# Editing a nanobody against a Protofrankia DUF433 protein

The target is a DUF433 domain-containing protein from *Protofrankia*.

Target sequence: MRFTRITVNPAQMGGVPCPRGLRIPVATVVGTIADRMAVGEITSELPELTAEDVREALLFAAEAVREQQLPLLAGA

Starting nanobody, numbered sequentially rather than by an antibody scheme: QVQLVESGGGLVQAGGSLRLSCAASGFTGGVIYWAWYRQAPGKEREWVAAIRSSTGSTRYADSVKGRFTISRDNAKNTVYLQMNSLKPEDTAVYYCNVLGRDSDGYLLKYWGQGTQVTVSA

Predicted starting complex, target first:
């Protein structure tokens, strides 16, 4: 899966993924959804984020979890 | 350095009231939202209430609706939890949880050290 918005820069928190070099880690974006914020609330509170940034952050996190679980799913 | 200081816990009789405070410092550009969590002995930490700094919009767990009120003072970077009609089952360590920017501008979630609330029968 290609992620055109997610960036990894070693100078930013040792390379944690962030949307478009913003100082908002993907993990933080996922955490706001888990804390029951709707996408519209997130983009309203964080105007530098777009709905597409949030969507791609979630897809990135899903792919990272899927990659980690591939050995556990190999028996299918 | 980001700091969260909780206060207002204590011992109270059932039916009584307490007001918790959590003061934040070291955040750049303010706090995005505040939440309270609690953890009773031998139980998992549970979400209690949350408030958005910008709008004041609030949410509550069903177990505390009508008894607890979350509020914030943006000028003081402080969140409050007014706890009324307290029950022994409200006994727990209460934790402040904050989404805000650190001194380098990174948006992260932070936890306080907790304050004990004990409700006697």
């Amino acid at each position: 899966m290609r992620f055109t918005r997610i960036t990894v820069n070693p100078a930013q928190m040792g390379g944690v993924p962030c949307p478009r070099g913003l100082r908002i880690p993907v993990a933080t974006v996922v955490g706001t959804i888990a804390d029951r914020m709707a996408v519209g609330e997130i983009t309203s509170e964080l105007p530098e984020l777009t709905a597409e940034d949030v969507r791609e952050a979630l897809l990135f996190a899903a792919e990272a979890v899927r990659e980690q679980q591939l050995p556990l799913l190999a028996g299918a | 350095q980001v700091q969260l200081v909780e206060s207002g816990g204590g011992l109270v009789q059932a039916g009584g009231s307490l007001r918790l405070s959590c003061a934040a410092s070291g955040f750049t550009g303010g706090v995005i939202y505040w939440a309270w969590y609690r953890q009773a002995p031998g139980k998992e930490r549970e979400w209690v209430a949350a408030i958005r700094s910008s709008t004041g919009s609030t949410r509550y767990a069903d177990s505390v609706k009508g008894r607890f009120t979350i509020s914030r003072d943006n000028a003081k970077n402080t969140v409050y939890l007014q706890m009324n009609s307290l029950k022994p089952e409200d006994t727990a360590v209460y934790y402040c949880n904050v989404l805000g920017r650190d001194s380098d501008g990174y948006l992260l979630k932070y936890w306080g050290q907790g304050t004990q609330v004990t409700v006697s029968a």

All structures and binding outcomes here are computed predictions, not measurements.

## Ile32Asn + Asp104Gln

Taken together, Ile32Asn + Asp104Gln appeared binding-neutral in the model, so the starting design remained the parent, the best design so far. In CDR1, Asn32 still touched target Glu45 but lost isoleucine's contact with Leu46. In CDR3, residue 104 kept its hydrogen bond to target Arg23, made through the binder's backbone and so plausibly indifferent to the side chain.

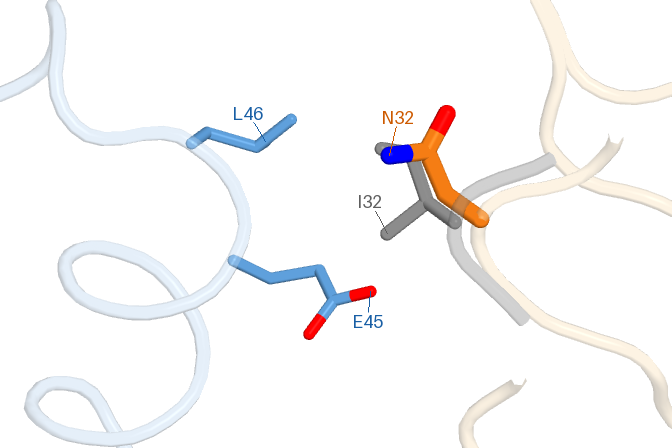
Ile32Asn beside target Glu45 and Leu46, with the old side chain gray, the new one orange and target residues blue. These views use one predicted model apiece and draw its polar contacts as dashes; the description keeps to bonds found in a majority of the models.

## Ile32Phe + Tyr106Ala + Leu108Ile

Were the binder to take on Ile32Phe + Tyr106Ala + Leu108Ile, the predicted result would be a large loss of binding. In the parent, Tyr106 lay against target Gln12, Met13 and Arg23, and Leu108 against Met13 and Pro25. Alanine removes much of that surface, but the variant could not be placed reliably, leaving the cause uncertain.

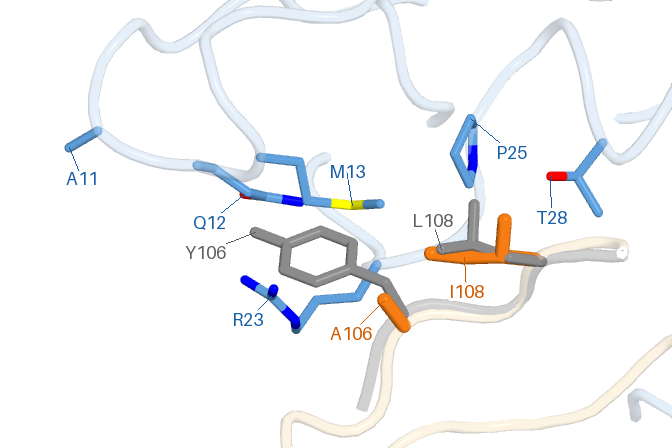
Tyr106Ala and Leu108Ile near target Gln12, Met13, Arg23 and Pro25.

## Tyr33Gly + Arg59Gly + Tyr106Trp

Within the binder, Tyr33Gly + Arg59Gly + Tyr106Trp left predicted affinity about the same, and the parent stayed. The glycines gave up Tyr33's contacts with target Asp35 and Met37, and Arg59's with Arg36 and Glu41. The larger Trp106 additionally reached target Cys18 and Pro25, which may have offset those losses.

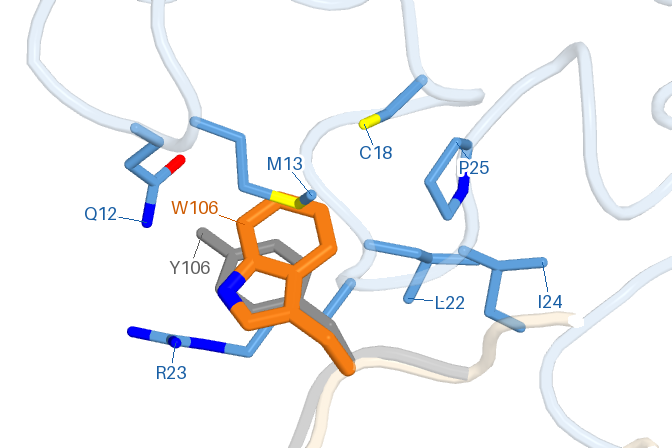
Tyr106Trp among target Gln12, Met13, Cys18, Arg23 and Pro25.

## Ser54His + Arg101Tyr + Leu107Tyr

In the computational screen, Ser54His + Arg101Tyr + Leu107Tyr was predicted to weaken binding sharply. No dependable complex emerged. The edits removed the serine that hydrogen-bonded to target Glu45 and the arginine paired with Glu48, and put a bulky ring where Leu107 met target Ile24, Thr28 and Leu46. Any of these could have mattered.

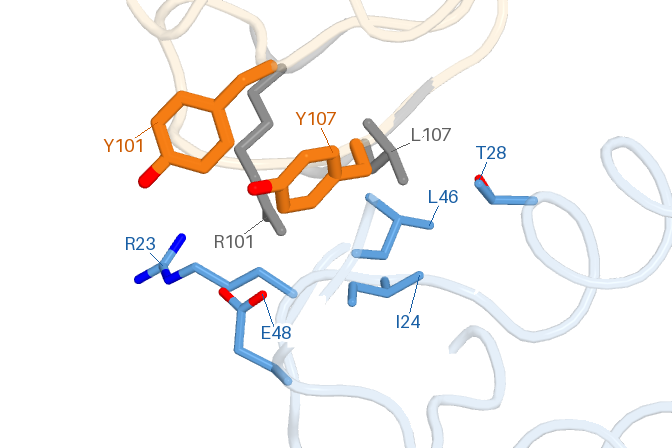
Leu107Tyr and Arg101Tyr near target Ile24, Thr28, Leu46 and Glu48.

## Ile32Tyr + Tyr33Ile + Leu108Gly

For Ile32Tyr + Tyr33Ile + Leu108Gly, predicted binding worsened. Tyr32 preserved the contacts with target Glu45 and Leu46. Ile33 still met target Met37 but had no hydroxyl for Asp35, and Gly108 lost target Met13 and Pro25, suggesting a cost in hydrophobic burial.

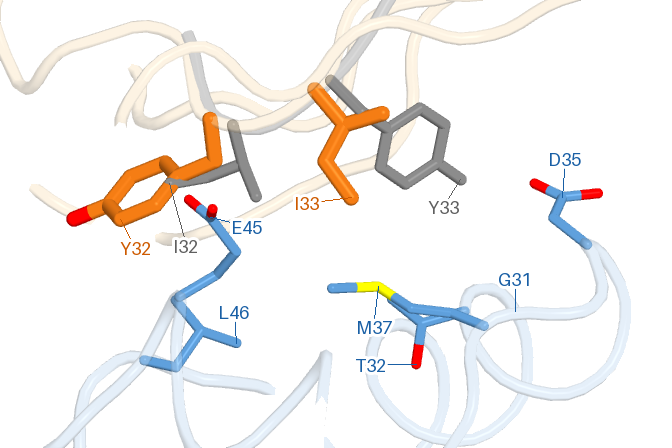
Tyr33Ile and Ile32Tyr beside target Asp35, Met37, Glu45 and Leu46.

## Leu107Ile + Leu108Glu

As a pair, Leu107Ile + Leu108Glu appeared to disfavor binding in the model. Ile107 kept its backbone hydrogen bonds and its contacts with target Ile24 and Leu46, though it no longer nestled against Thr28. Glu108 lost target Pro25 and put a charge beside nonpolar Met13, probably a poor match.

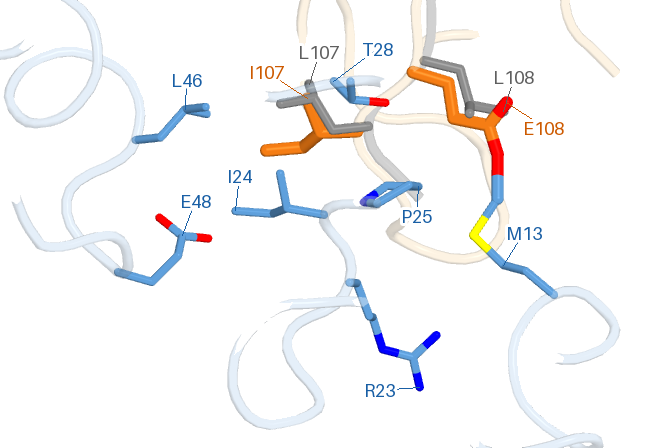
Leu107Ile and Leu108Glu near target Met13, Ile24, Pro25, Thr28 and Leu46.

## Tyr106Asn + Leu107Val

With Tyr106Asn + Leu107Val, the predicted result was an improvement in binding, and this variant became the parent. Asn106 lost target Gln12 but stayed against Met13 and gained a hydrogen bond to Arg23. Val107 made the same contacts as Ile107 had, while Leu108 slipped off target Met13. The new polar bond may explain the gain, although neither edit was tried alone.

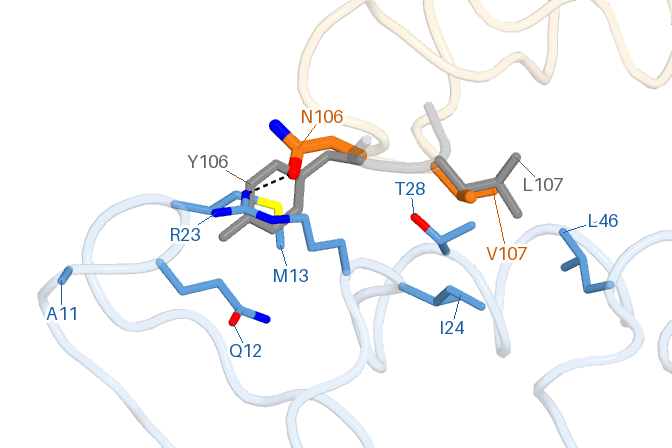
Leu107Val and Tyr106Asn near target Met13, Arg23, Ile24 and Leu46.

## Gly30Pro + Ile32Asn + Lys109Ile

The Gly30Pro + Ile32Asn + Lys109Ile change increased predicted affinity, and all three edits were carried forward. Asn32 now hydrogen-bonded to the backbone of target Glu45, and Tyr33 gained a bond to the Asp35 backbone. Ile109 stayed against target Gly31 but gave up lysine's salt bridge to Asp35, so that charge pair seemed dispensable. Pro30 made no lasting contact, though it may have stiffened CDR1.

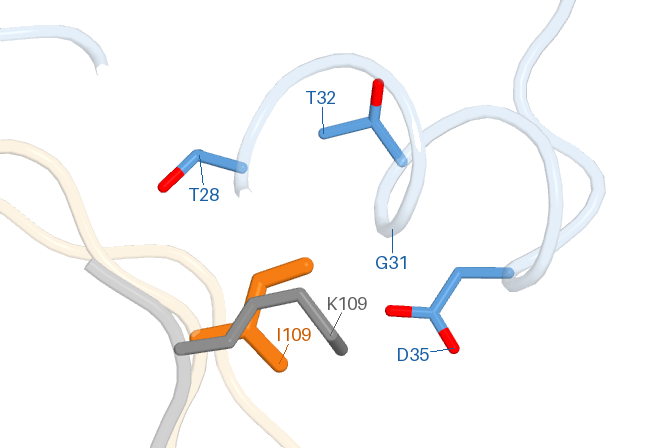
Lys109Ile beside target Gly31 and Asp35.

## Tyr33Arg + Asn106Met + Val107Pro

Tyr33Arg + Asn106Met + Val107Pro was predicted to weaken binding greatly. Arg33 largely preserved tyrosine's contacts, but Met106 lost the hydrogen bond to target Arg23. Pro107 still touched target Ile24 and Leu46, yet lost the backbone-to-backbone bond with Arg23, as expected of a residue without an amide hydrogen. That suggests CDR3 relied on its polar grip here.

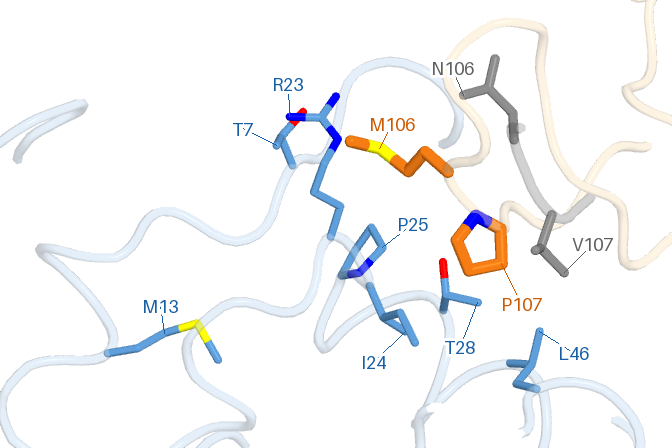
Val107Pro and Asn106Met near target Arg23, Ile24, Pro25 and Leu46.

## Ser53His + Asp104Asn + Ile109Tyr

For Ser53His + Asp104Asn + Ile109Tyr, predicted binding improved, making this the new parent. Where Ile109 had touched only target Gly31, Tyr109 lay along the helix at Thr28, Gly31, Thr32 and Asp35. It hydrogen-bonded to Asp35 and the backbone of Gly31 and Thr32. Glycine leaves room for a flat ring, so this edit is a likely contributor. In CDR2, the backbone of His53 also bonded to target Glu45, while Asn104 only grazed Arg23.

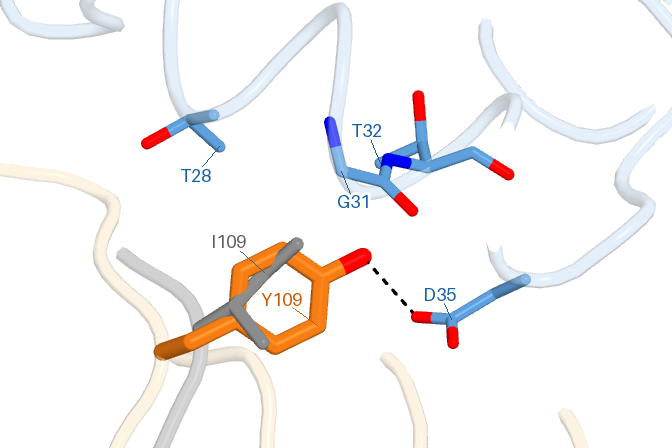
Ile109Tyr against target Thr28, Gly31, Thr32 and Asp35.

## Ser54Glu + Gly105Phe + Tyr109His

Together, Ser54Glu + Gly105Phe + Tyr109His appeared to disfavor binding strongly, and the modelled binder shifted position. Glu54 lost serine's hydrogen bonds to target Glu45, perhaps through charge repulsion, and Phe105 found no stable partner. His109 left tyrosine's site for target Met37 and Glu41, and binder Arg59 lost its salt bridge to Glu41.

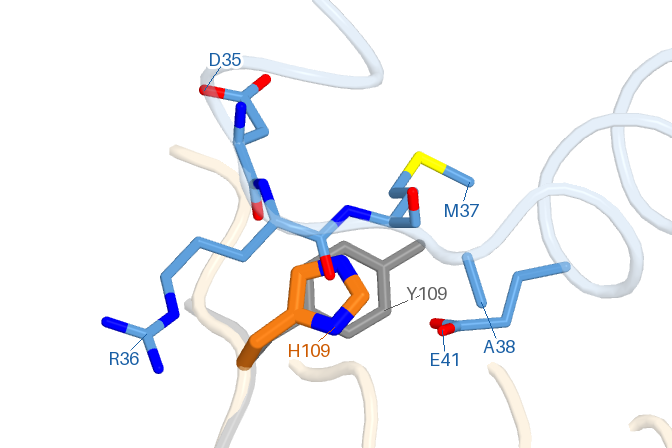
Tyr109His near target Met37 and Glu41, with the old binder overlaid on the new pose.

## Tyr33Thr + Ser54Gln + Tyr109Thr

Adopting Tyr33Thr + Ser54Gln + Tyr109Thr brought a large predicted loss of binding. The edits removed both rings flanking target Asp35 and lengthened the small residue beside Ser44 and Glu45. The model settled on no trustworthy arrangement, so new contacts could not explain the result.

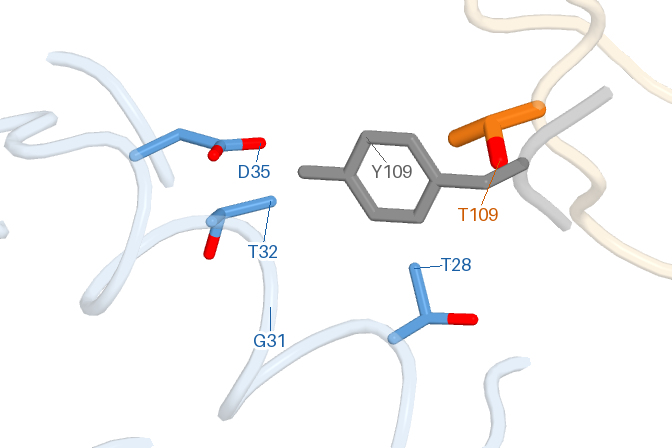
Tyr109Thr near target Thr28, Gly31, Thr32 and Asp35.

## Asn32Tyr + Arg101Ala + Leu108Thr

The Asn32Tyr + Arg101Ala + Leu108Thr change decreased predicted affinity steeply. Ala101 could not replace the salt bridge to target Glu48. Tyr32 traded the hydrogen bond to target Glu45's backbone for contact with Glu45 and Leu46, and His53 lost its Glu45 bond too. Thr108 still met target Pro25, pointing to the acidic patch as the likelier trouble spot.

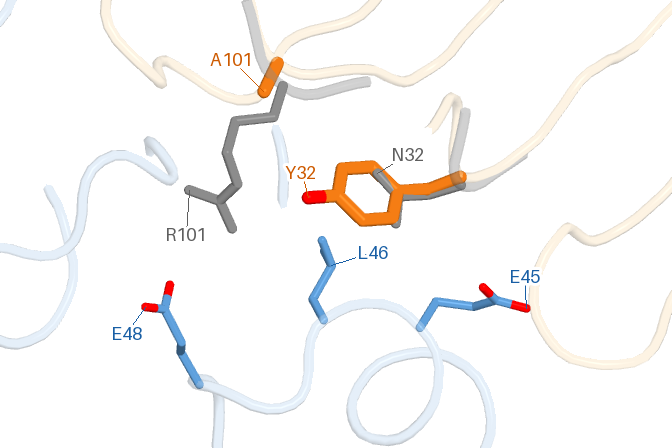
Asn32Tyr and Arg101Ala beside target Glu45, Leu46 and Glu48.

## Arg52Leu + Leu108Arg + Tyr109Ile

In the screen, Arg52Leu + Leu108Arg + Tyr109Ile was predicted to weaken binding. Leu52 touched target Glu41 and Glu45 but could not keep arginine's salt bridge to Glu41. Arg108 left target Pro25, and Ile109 contacted Gly31 and Thr32 without tyrosine's hydrogen bonds. Each loss may have contributed.

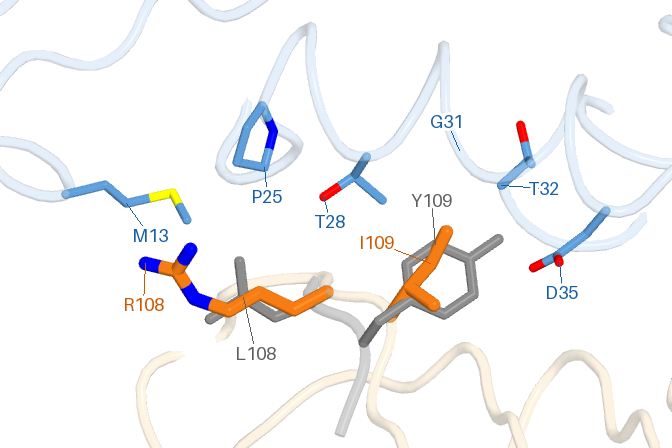
Tyr109Ile and Leu108Arg near target Pro25, Gly31, Thr32 and Asp35.

## Asn32Gly + Tyr33Val + Arg52Ser

For Asn32Gly + Tyr33Val + Arg52Ser, predicted binding worsened substantially. Gly32 and His53 lost their hydrogen bonds to target Glu45, and Val33 reached Met37 but not Asp35. Ser52 gained a bond to Glu45, apparently too little to make up for these losses and the missing Glu41 salt bridge.

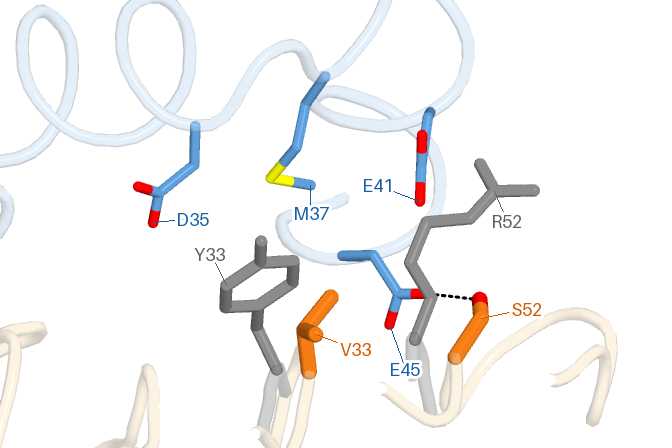
Arg52Ser and Tyr33Val near target Asp35, Met37, Glu41 and Glu45.

## Tyr33Phe + Arg59Gln + Leu99Ala

In combination, Tyr33Phe + Arg59Gln + Leu99Ala appeared to disfavor binding heavily in the model. Phe33 left target Asp35 and touched Thr32, Met37, Glu45 and Leu46. Ala99 lost leucine's faint contacts, and Gln59 lost the bonds to target Arg36 and Glu41. An earlier variant had tolerated losing both Tyr33 and Arg59, so the contacts do not fully explain this drop.

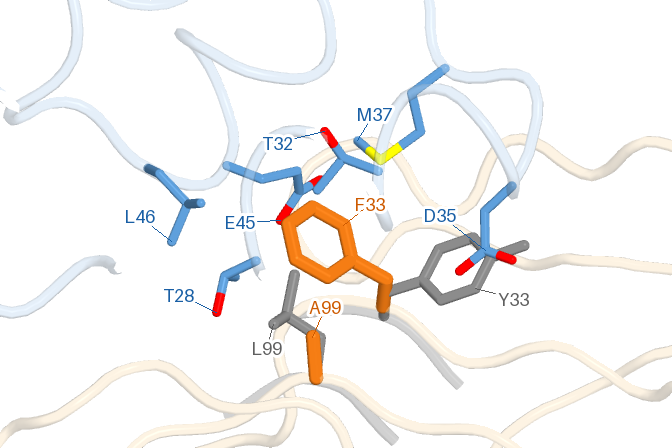
Tyr33Phe and Leu99Ala near target Thr32, Asp35, Met37 and Leu46.

## Tyr33Ser + Leu99Phe + Tyr109Thr

Were the binder to take on Tyr33Ser + Leu99Phe + Tyr109Thr, predicted binding would fall sharply. Phe99 made fuller contact with target Thr32, Met37 and Leu46. However, Ser33 lost touch with the target and Thr109 merely brushed Thr28, so the added hydrophobic surface apparently could not replace the tyrosines.

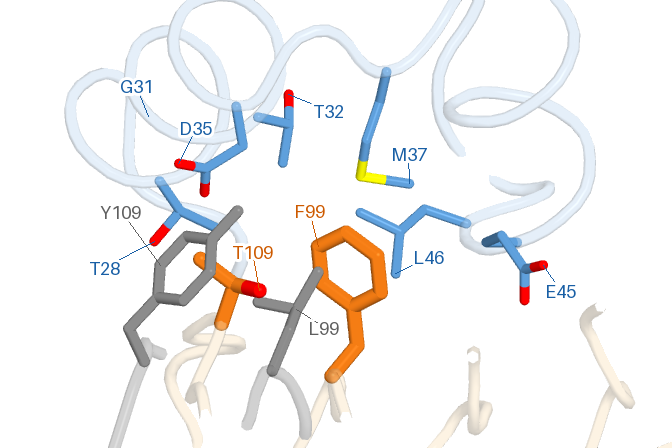
Tyr109Thr and Leu99Phe near target Thr28, Thr32, Met37 and Leu46.

## The final design and what this target wants

The best design carried Gly30Pro + Ile32Asn + Ser53His + Asp104Asn + Tyr106Asn + Leu107Val + Lys109Tyr. Its interface was confidently modelled, and it was predicted to bind far better than the start.

Final sequence: QVQLVESGGGLVQAGGSLRLSCAASGFTGPVNYWAWYRQAPGKEREWVAAIRHSTGSTRYADSVKGRFTISRDNAKNTVYLQMNSLKPEDTAVYYCNVLGRDSNGNVLYYWGQGTQVTVSA

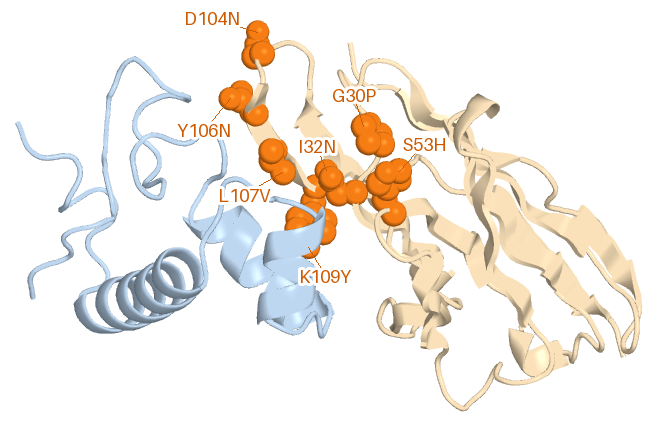
The final complex, with the target pale blue, the binder pale orange and side chains that differ from the start as orange spheres.

Since edits always came in groups, preferences at single positions are inferences. In CDR3, the predictions favor a tyrosine at 109, lying across target Gly31 and bonding to Asp35. They also favor a compact hydrophobe at 107 against target Ile24 and Leu46, with its backbone free to bond to Arg23. Leucine suits 108 beside target Pro25, and asparagine suits 106 beside Arg23, although large rings were tolerated there.

The target's acidic residues appear to want positive charges and hydrogen-bond donors: binder Arg52 and Arg59 for Glu41, Arg101 for Glu48, and Asn32, small Ser54 and the backbone of 53 for Glu45. Binder Tyr33 covers target Asp35 and Met37, and framework Tyr37 bonds to Asp35.

The predictions argue against proline or a bulky ring at 107, charge at 108, larger residues at 54, and giving up Arg52, Arg101 or Tyr109.